# Nanobody swaps against a winged helix-turn-helix regulator

The target was a winged helix-turn-helix transcriptional regulator from Bacillota. Its site combined a strand bearing aromatic and aliphatic side chains, a charged stretch of helix, and neighbouring loops.

Target sequence: MTAYEEKKELPACPVATSVSLIGGKWKLLIRYLKSCTLRFNELQRDLDGISQKVLTDSLRQMIDDGLVYRIDYHENPPRVDYGLTDLGKDMMPIINALADFGNYYKTIVE

Starting nanobody (VHH): QVQLVESGGGLVQPGGSLRLSCVASGFTSSERGRLLRGWFRQAPGKEREGLSLISGGPRGYTSYSDSVKGRFTISRDNAKNTVYLQMNSLKPEDTAVYYCVARNQYAPDIKLYWGQGTQVTVSS

Computed backbone of the complex, before any changes:
């Protein structure tokens, strides 16, 4: 049984629901997983300036939201990979549209 | 009881092809839509290597490792609860035990389900 399916209360407004999934600057790290799975250290390196704690917390939140999956191979040394769920992949067009608007906005105000 | 059963392994010459099948049982139709299914392999003395995954969701997202991209194709038949791996242009380094795998992509603590494995040997 997955806890994510049965325990989360979602905003009634659909736009508010979508916004709650992407709140926080580091949740945009989902963009780094769009084409492949990555290990924690690879993600941290790609996200220059992110602390280990913030990356851990962000990944846990996205796993709880059903956007990211984690594979633990139970090996020595430990081997864990992160990747996008179907929901995470379905969000990529939305994230890309936000990026496009942000770039356009900068051309207007800068 | 979740079970994954592979078939289609065997001996093949370099440059040849094989098609592996994996039948799953013990999942509800709702659970099947949440699965990632696919294939890993393990050659003697090497780590298990992920090869390809396909989603049970409506979009059927696929992914491939660089080592097999362009040579192997994953597909599914949801009516038969089966996933396939079409392996073309086989090389001796593809010799390994091939395992069918499944997991619920939304379950943070669930391990992979593994099949028993099927031997693929590429040699003259």
């Amino acid at each position: 049984m997955t806890a994510y399916e049965e325990k989360k209360e979602l905003p009634a407004c659909p736009v508010a629901t979508s916004v709650s999934l992407i709140g926080g600057k580091w949740k945009l790290l989902i963009r780094y997983l769009k084409s492949c799975t990555l290990r924690f250290n690879e993600l941290q390196r790609d996200l220059d300036g992110i602390s280990q704690k913030v990356l851990t917390d962000s990944l846990r939140q996205m796993i709880d939201d059903g956007l990211v999956y984690r594979i633990d191979y139970h090996e020595n040394p430990p081997r864990v990979d992160y990747g996008l769920t179907d929901l995470g992949k379905d969000m990529m067009p939305i994230i890309n549209a936000l990026a496009d608007f942000g770039n356009y906005y900068k051309t207007i105000v800068e | 009881q979740v079970q994954l059963v592979e078939s289609g392994g065997g001996l093949v010459q370099p440059g040849g092809s094989l098609r592996l099948s994996c039948v799953a049982s013990g999942f509800t139709s709702s659970e099947r839509g949440r699965l990632l299914r696919g294939w890993f392999r393990q050659a003697p003395g090497k780590e298990r290597e992920g090869l390809s995954l396909i989603s049970g969701g409506p979009r059927g997202y696929t992914s491939y490792s660089d080592s097999v991209k362009g040579r192997f194709t994953i597909s599914r038949d949801n009516a038969k609860n089966t996933v396939y791996l079409q392996m073309n242009s086989l090389k001796p380094e593809d010799t390994a035990v091939y395992y069918c795998v499944a997991r619920n992509q939304y379950a943070p603590d669930i391990k992979l389900y593994w099949g028993q494995g099927t031997q693929v040997t590429v040699s003259s």

All structures and binding effects here were computed and would need confirming by experiment. Residues are numbered sequentially along each chain, without an antibody numbering scheme. Each trial applied swaps to the incumbent, the best design so far, and was judged against it.

## Trial 1: Y61W/Q105W

Y61W in CDR2 with Q105W in CDR3 underperformed badly in silico. Binder Y61 had rested against target D86 and K89 and hydrogen-bonded to D90, while binder Q105 had hydrogen-bonded to target D86's side chain and backbone. The variant had no reliable pose, perhaps because bulky indoles could not reproduce that polar fit.

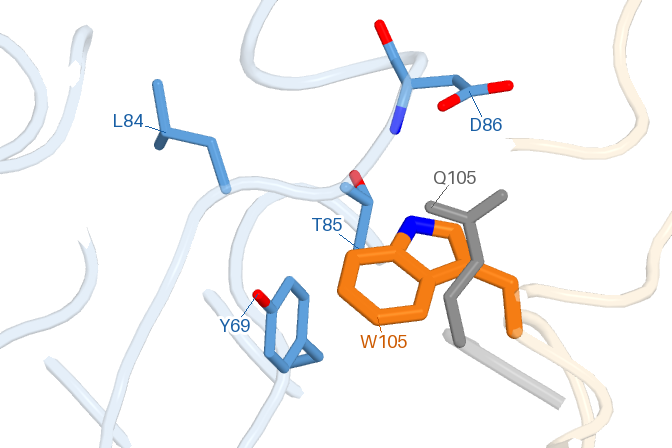
Q105W laid onto the earlier pose, with the old side chain gray, the new one orange, and target Y69, L84, T85 and D86 blue. Here and below, any dashes link polar atoms that lie close in one sampled model; only those that persist from model to model count as bonds in the text.

## Trial 2: L36D/R103F

L36D in CDR1 with R103F in CDR3 gave a better predicted binder, which became the incumbent. Position 103 traded a hydrogen bond to target R70's backbone for packing against Y69 and I71, natural partners for a phenyl ring. Position 36 left target Y69 and brought a like charge near D86.

The pose also shifted: binder Q105 and I110 reached target Y69, and framework E47 moved away from target E75 and gained a salt bridge with R39. Phenylalanine seemed the likelier benefit, but neither swap was tested alone.

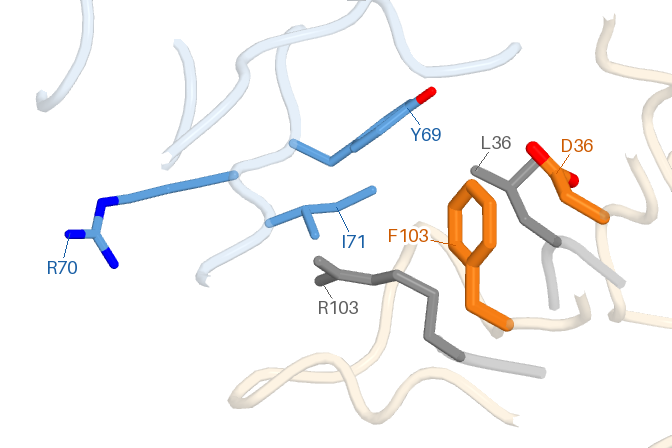
R103F and L36D with target Y69, R70 and I71.

## Trial 3: Y61L

Y61L was predicted to be harmless but offered no gain, so it was not kept. Leucine still lay against target D86 and K89 but lost tyrosine's contacts with D90, while binder L53 reached target C36. The hydrogen bond to D90 therefore appeared dispensable.

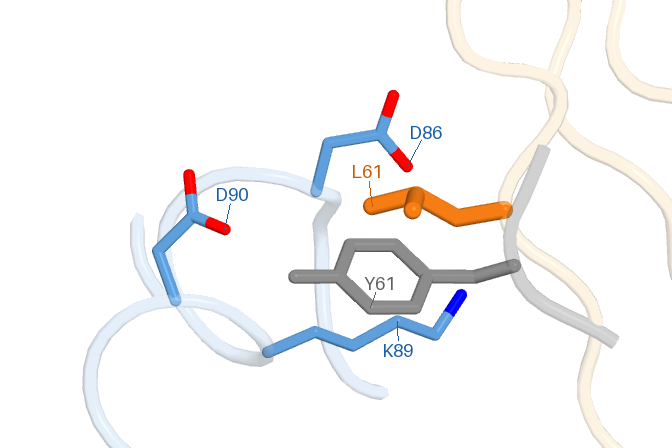
Y61L with target D86, K89 and D90.

## Trial 4: I110D

The CDR3 swap I110D was expected to hurt. Isoleucine had covered target Y69 and I71, whereas aspartate found no lasting partner. A carboxylate is costly to strip of water, which probably made it a poor match for this nonpolar patch.

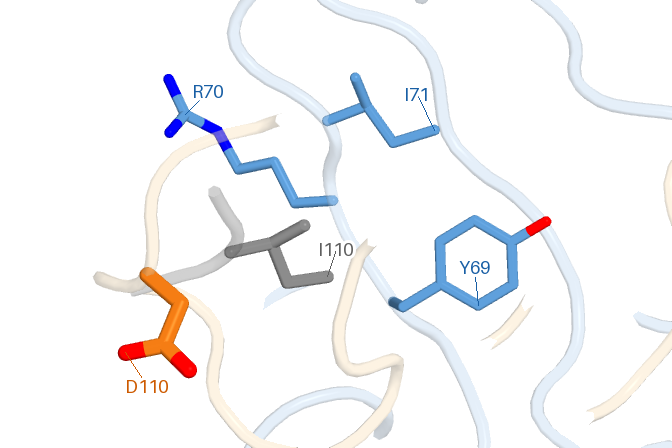
I110D with target Y69, R70 and I71.

## Trial 5: F103V/Q105E/Y106F

F103V/Q105E/Y106F, all in CDR3, made a far poorer predicted binder with no dependable pose. The swaps removed the ring over target Y69 and I71, put an acid where glutamine had bonded to D86, and deleted the hydroxyl of a tyrosine that had bonded to L87's backbone. Any of these could have contributed.

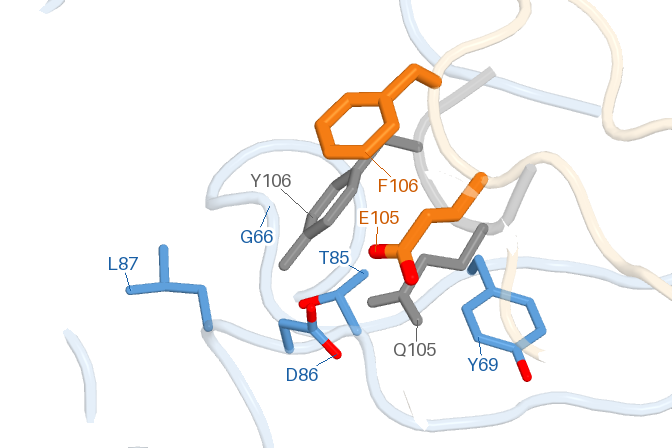
Q105E and Y106F with target G66, Y69, T85, D86 and L87.

## Trial 6: L112W

L112W, in CDR3, underperformed in silico. Leucine had sat against target I71 and Y73; tryptophan instead met Y69 and I71, and binder F103 lost touch with target I71. The larger ring seemed to compete with its neighbour for the same surface.

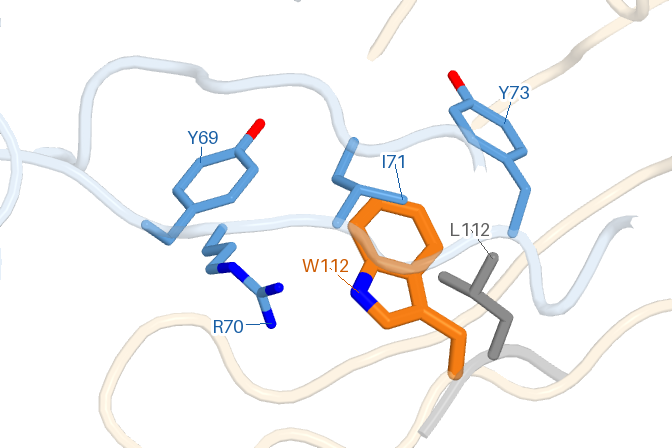
L112W with target Y69, R70, I71 and Y73.

## Trial 7: L53S/S55Y

The CDR2 pair L53S/S55Y was predicted to be harmful. Position 53 lost its faint contact with target T37 and Y69. Position 55 exchanged a hydrogen bond to target D86 for one to L84's backbone, plus packing against T85, D86 and K89. Although other contacts formed too, binder Q105 lost its bond to target D86's side chain, suggesting that tyrosine crowded a more valuable interaction.

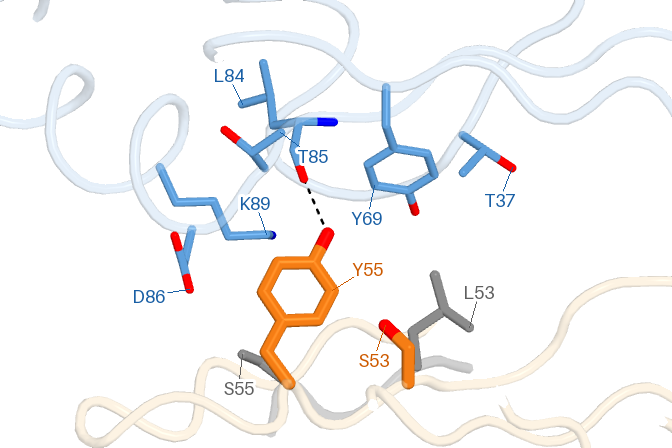
S55Y and L53S with target T37, Y69, L84, T85, D86 and K89.

## Trial 8: R59Y/Q105L/L112M

R59Y/Q105L/L112M was expected to hurt greatly, and the variant could not be placed with confidence. Tyrosine could not replace the salt bridge from CDR2's R59 to target D90, nor could leucine's side chain hydrogen-bond to D86. These polar losses were plausible causes, although methionine's effect could not be separated.

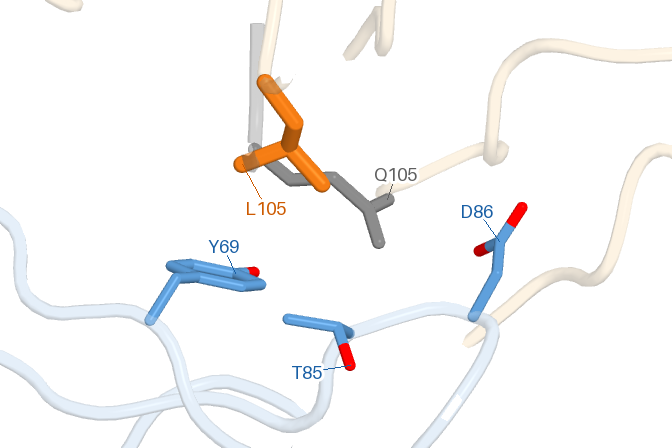
Q105L laid onto the earlier pose, with target Y69, T85 and D86.

## Trial 9: Y106R/I110W

Y106R/I110W yielded a poorer predicted binder. Binder Y106 had touched target T85 and bonded to L87's backbone, but arginine only grazed the target's N-terminus. Binder W110 kept target Y69 and exchanged I71 for I63 and R70, which apparently did not make up for the losses.

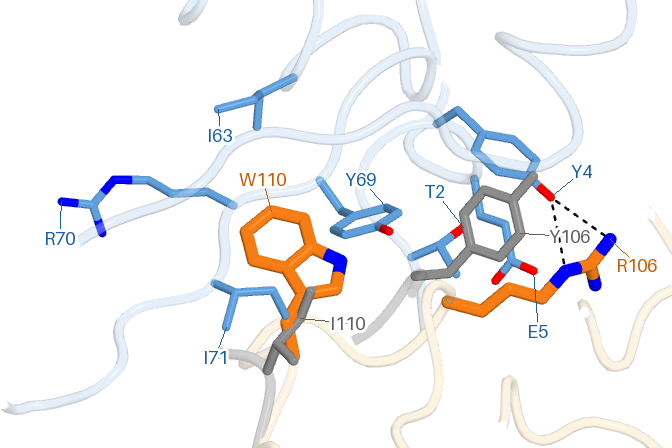
I110W and Y106R with target T2, Y4, E5, I63, Y69, R70 and I71.

## Trial 10: Q105W/I110Y

In silico, Q105W/I110Y underperformed by a wide margin. Large rings replaced the amide bonded to target D86 and the isoleucine over Y69 and I71. No trustworthy pose emerged, so crowding remained only a possible explanation.

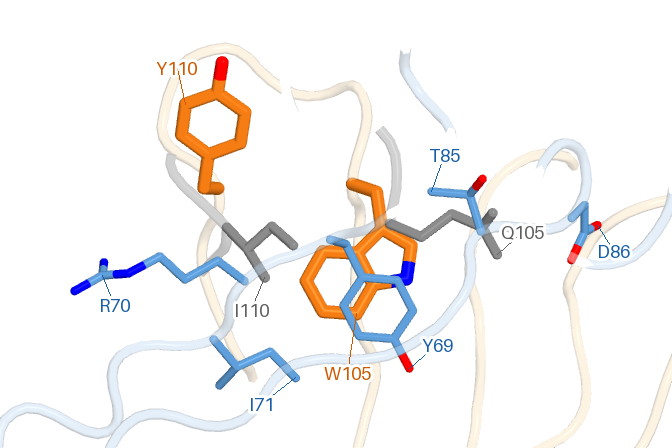
Q105W and I110Y laid onto the earlier pose, with target Y69, R70, I71, T85 and D86.

## Trial 11: R59H/Y61R/L112F

R59H/Y61R/L112F was predicted to be very harmful and left the pose uncertain. Mostly neutral histidine would poorly sustain the salt bridge to target D90, arginine at 61 risked repelling target K89, and phenylalanine added bulk where leucine had met I71 and Y73. Retaining binder Q105 was evidently not enough.

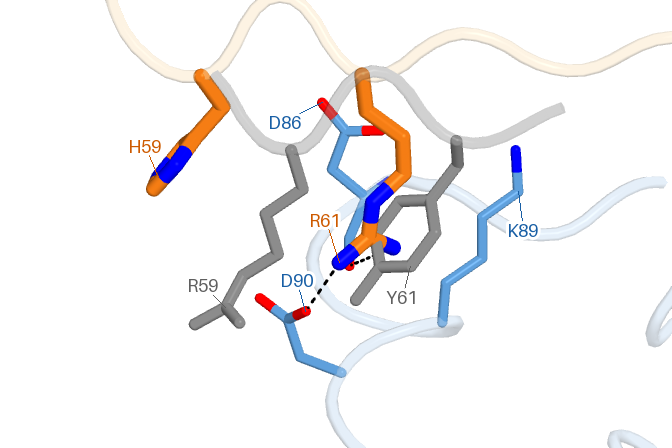
Y61R and R59H with target D86, K89 and D90.

## Trial 12: F103W

F103W was a poorer predicted binder than the incumbent. Phenylalanine had nestled against target Y69 and I71, whereas tryptophan merely brushed them. Shape therefore seemed to matter beyond aromatic character alone.

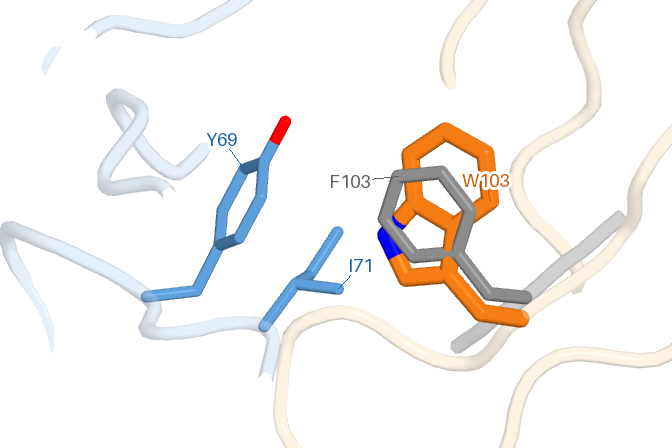
F103W with target Y69 and I71.

## Trial 13: F103D

F103D was expected to hurt severely and gave no reliable pose. A short, charged side chain replaced the ring against target Y69 and I71. As a single swap, it offered cleaner evidence that well-fitted nonpolar packing here supported the interface.

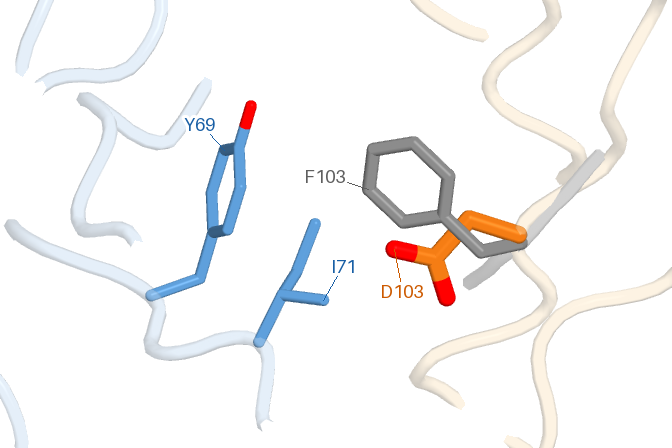
F103D laid onto the earlier pose, with target Y69 and I71.

## Trial 14: Y61S

Y61S underperformed in silico. Where tyrosine had spanned target D86, K89 and D90, serine only skimmed K89, and binder R59 and Q105 also lost packing. Since leucine had been tolerated, position 61 appeared to need enough bulk to cover the helix more than it needed a hydroxyl.

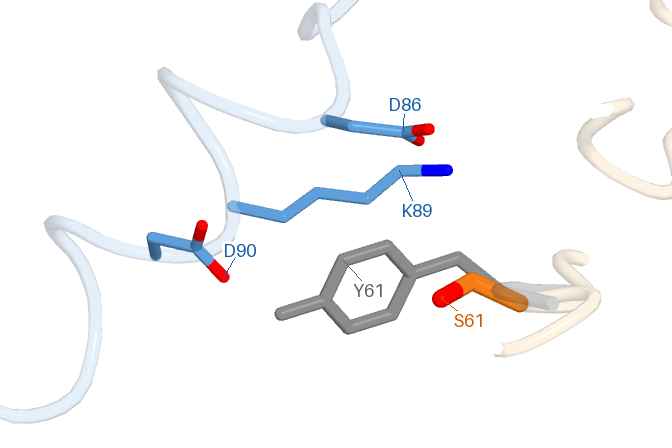
Y61S with target D86, K89 and D90.

## Trial 15: R37T

The CDR1 swap R37T was predicted to be helpful and joined L36D/R103F in the incumbent. Neither residue touched the target consistently, and elsewhere binder Q105 merely lost contact with target Y69. The contacts did not explain the gain.

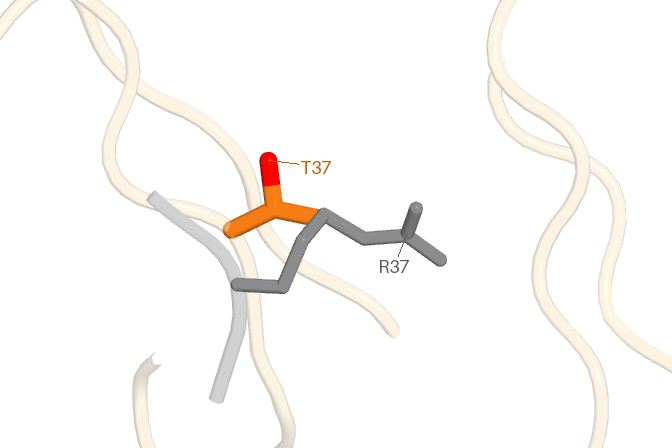
R37T, with no target residue near enough to draw.

## Trial 16: D36L/S55G/I110T

D36L/S55G/I110T outperformed the incumbent in silico and was carried forward. Restoring binder L36 removed a like charge near target D86 and recovered packing against Y69. Binder G55 gave up serine's hydrogen bond to target D86, but the backbone of binder G57 supplied another. Binder T110 traded nonpolar contacts for a hydrogen bond to target R70's backbone. Relief of repulsion and the new bonds may all have helped; no swap could be credited alone.

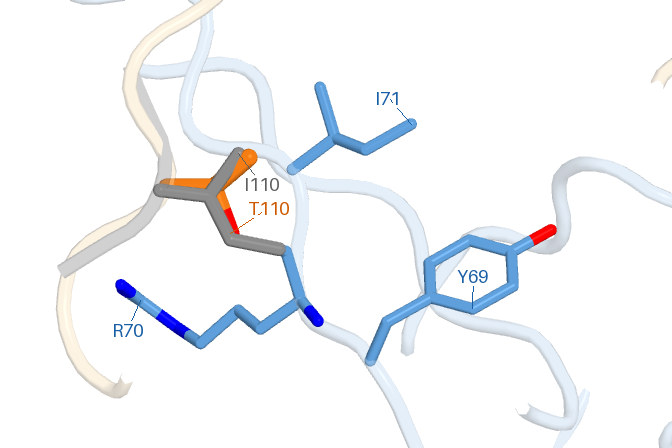
I110T with target Y69, R70 and I71.

## Trial 17: Q105R/L112K

Q105R/L112K produced a much poorer predicted binder, without a convincing pose. Arginine complemented target D86 in charge but probably could not copy glutamine's geometry, while lysine put a charge where leucine had covered target I71 and Y73.

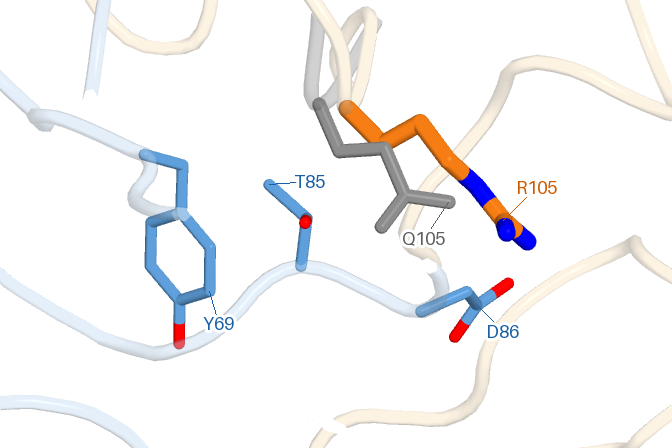
Q105R laid onto the earlier pose, with target Y69, T85 and D86.

## The resulting design: R37T/S55G/R103F/I110T

The incumbent from trial 16 was best overall. It was a far better predicted binder than the start, with an interface modelled at moderate confidence.

Final sequence: QVQLVESGGGLVQPGGSLRLSCVASGFTSSERGRLLTGWFRQAPGKEREGLSLIGGGPRGYTSYSDSVKGRFTISRDNAKNTVYLQMNSLKPEDTAVYYCVAFNQYAPDTKLYWGQGTQVTVSS

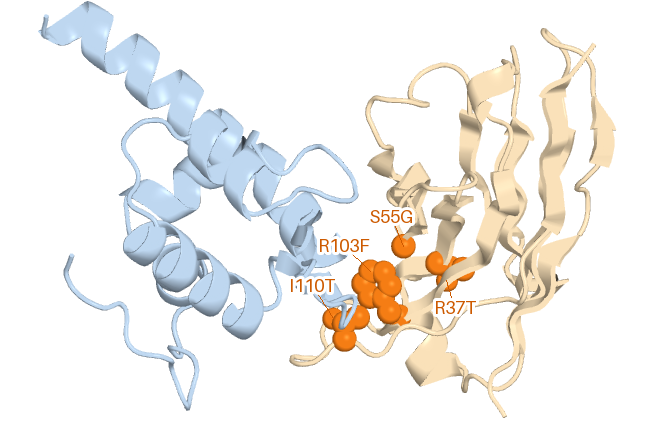
The whole final complex, with the target pale blue, the binder pale orange, and side chains differing from the start as orange spheres.

## What the target wanted from a binder

Along the target strand bearing Y69, I71 and Y73, the predictions favored fitted nonpolar side chains: binder F103 and L112, accompanied by L36, F40 and L53. Position 110 accommodated isoleucine for packing or, alongside other swaps, threonine for a bond to the target backbone.

At the target helix, they favored binder Q105 bonding to target D86, Y106 bonding to target L87's backbone, and R59 pairing with target D90, although none was swapped alone. Tyrosine or leucine suited position 61, and a small residue suited 55. Threonine was preferred over arginine at 37 for reasons that remained unclear.

The predictions argued against aspartate at binder 103 or 110, tryptophan at 103 or 112, and serine at 61. Every combination that replaced Q105 fared far worse, making its amide a prudent feature to keep.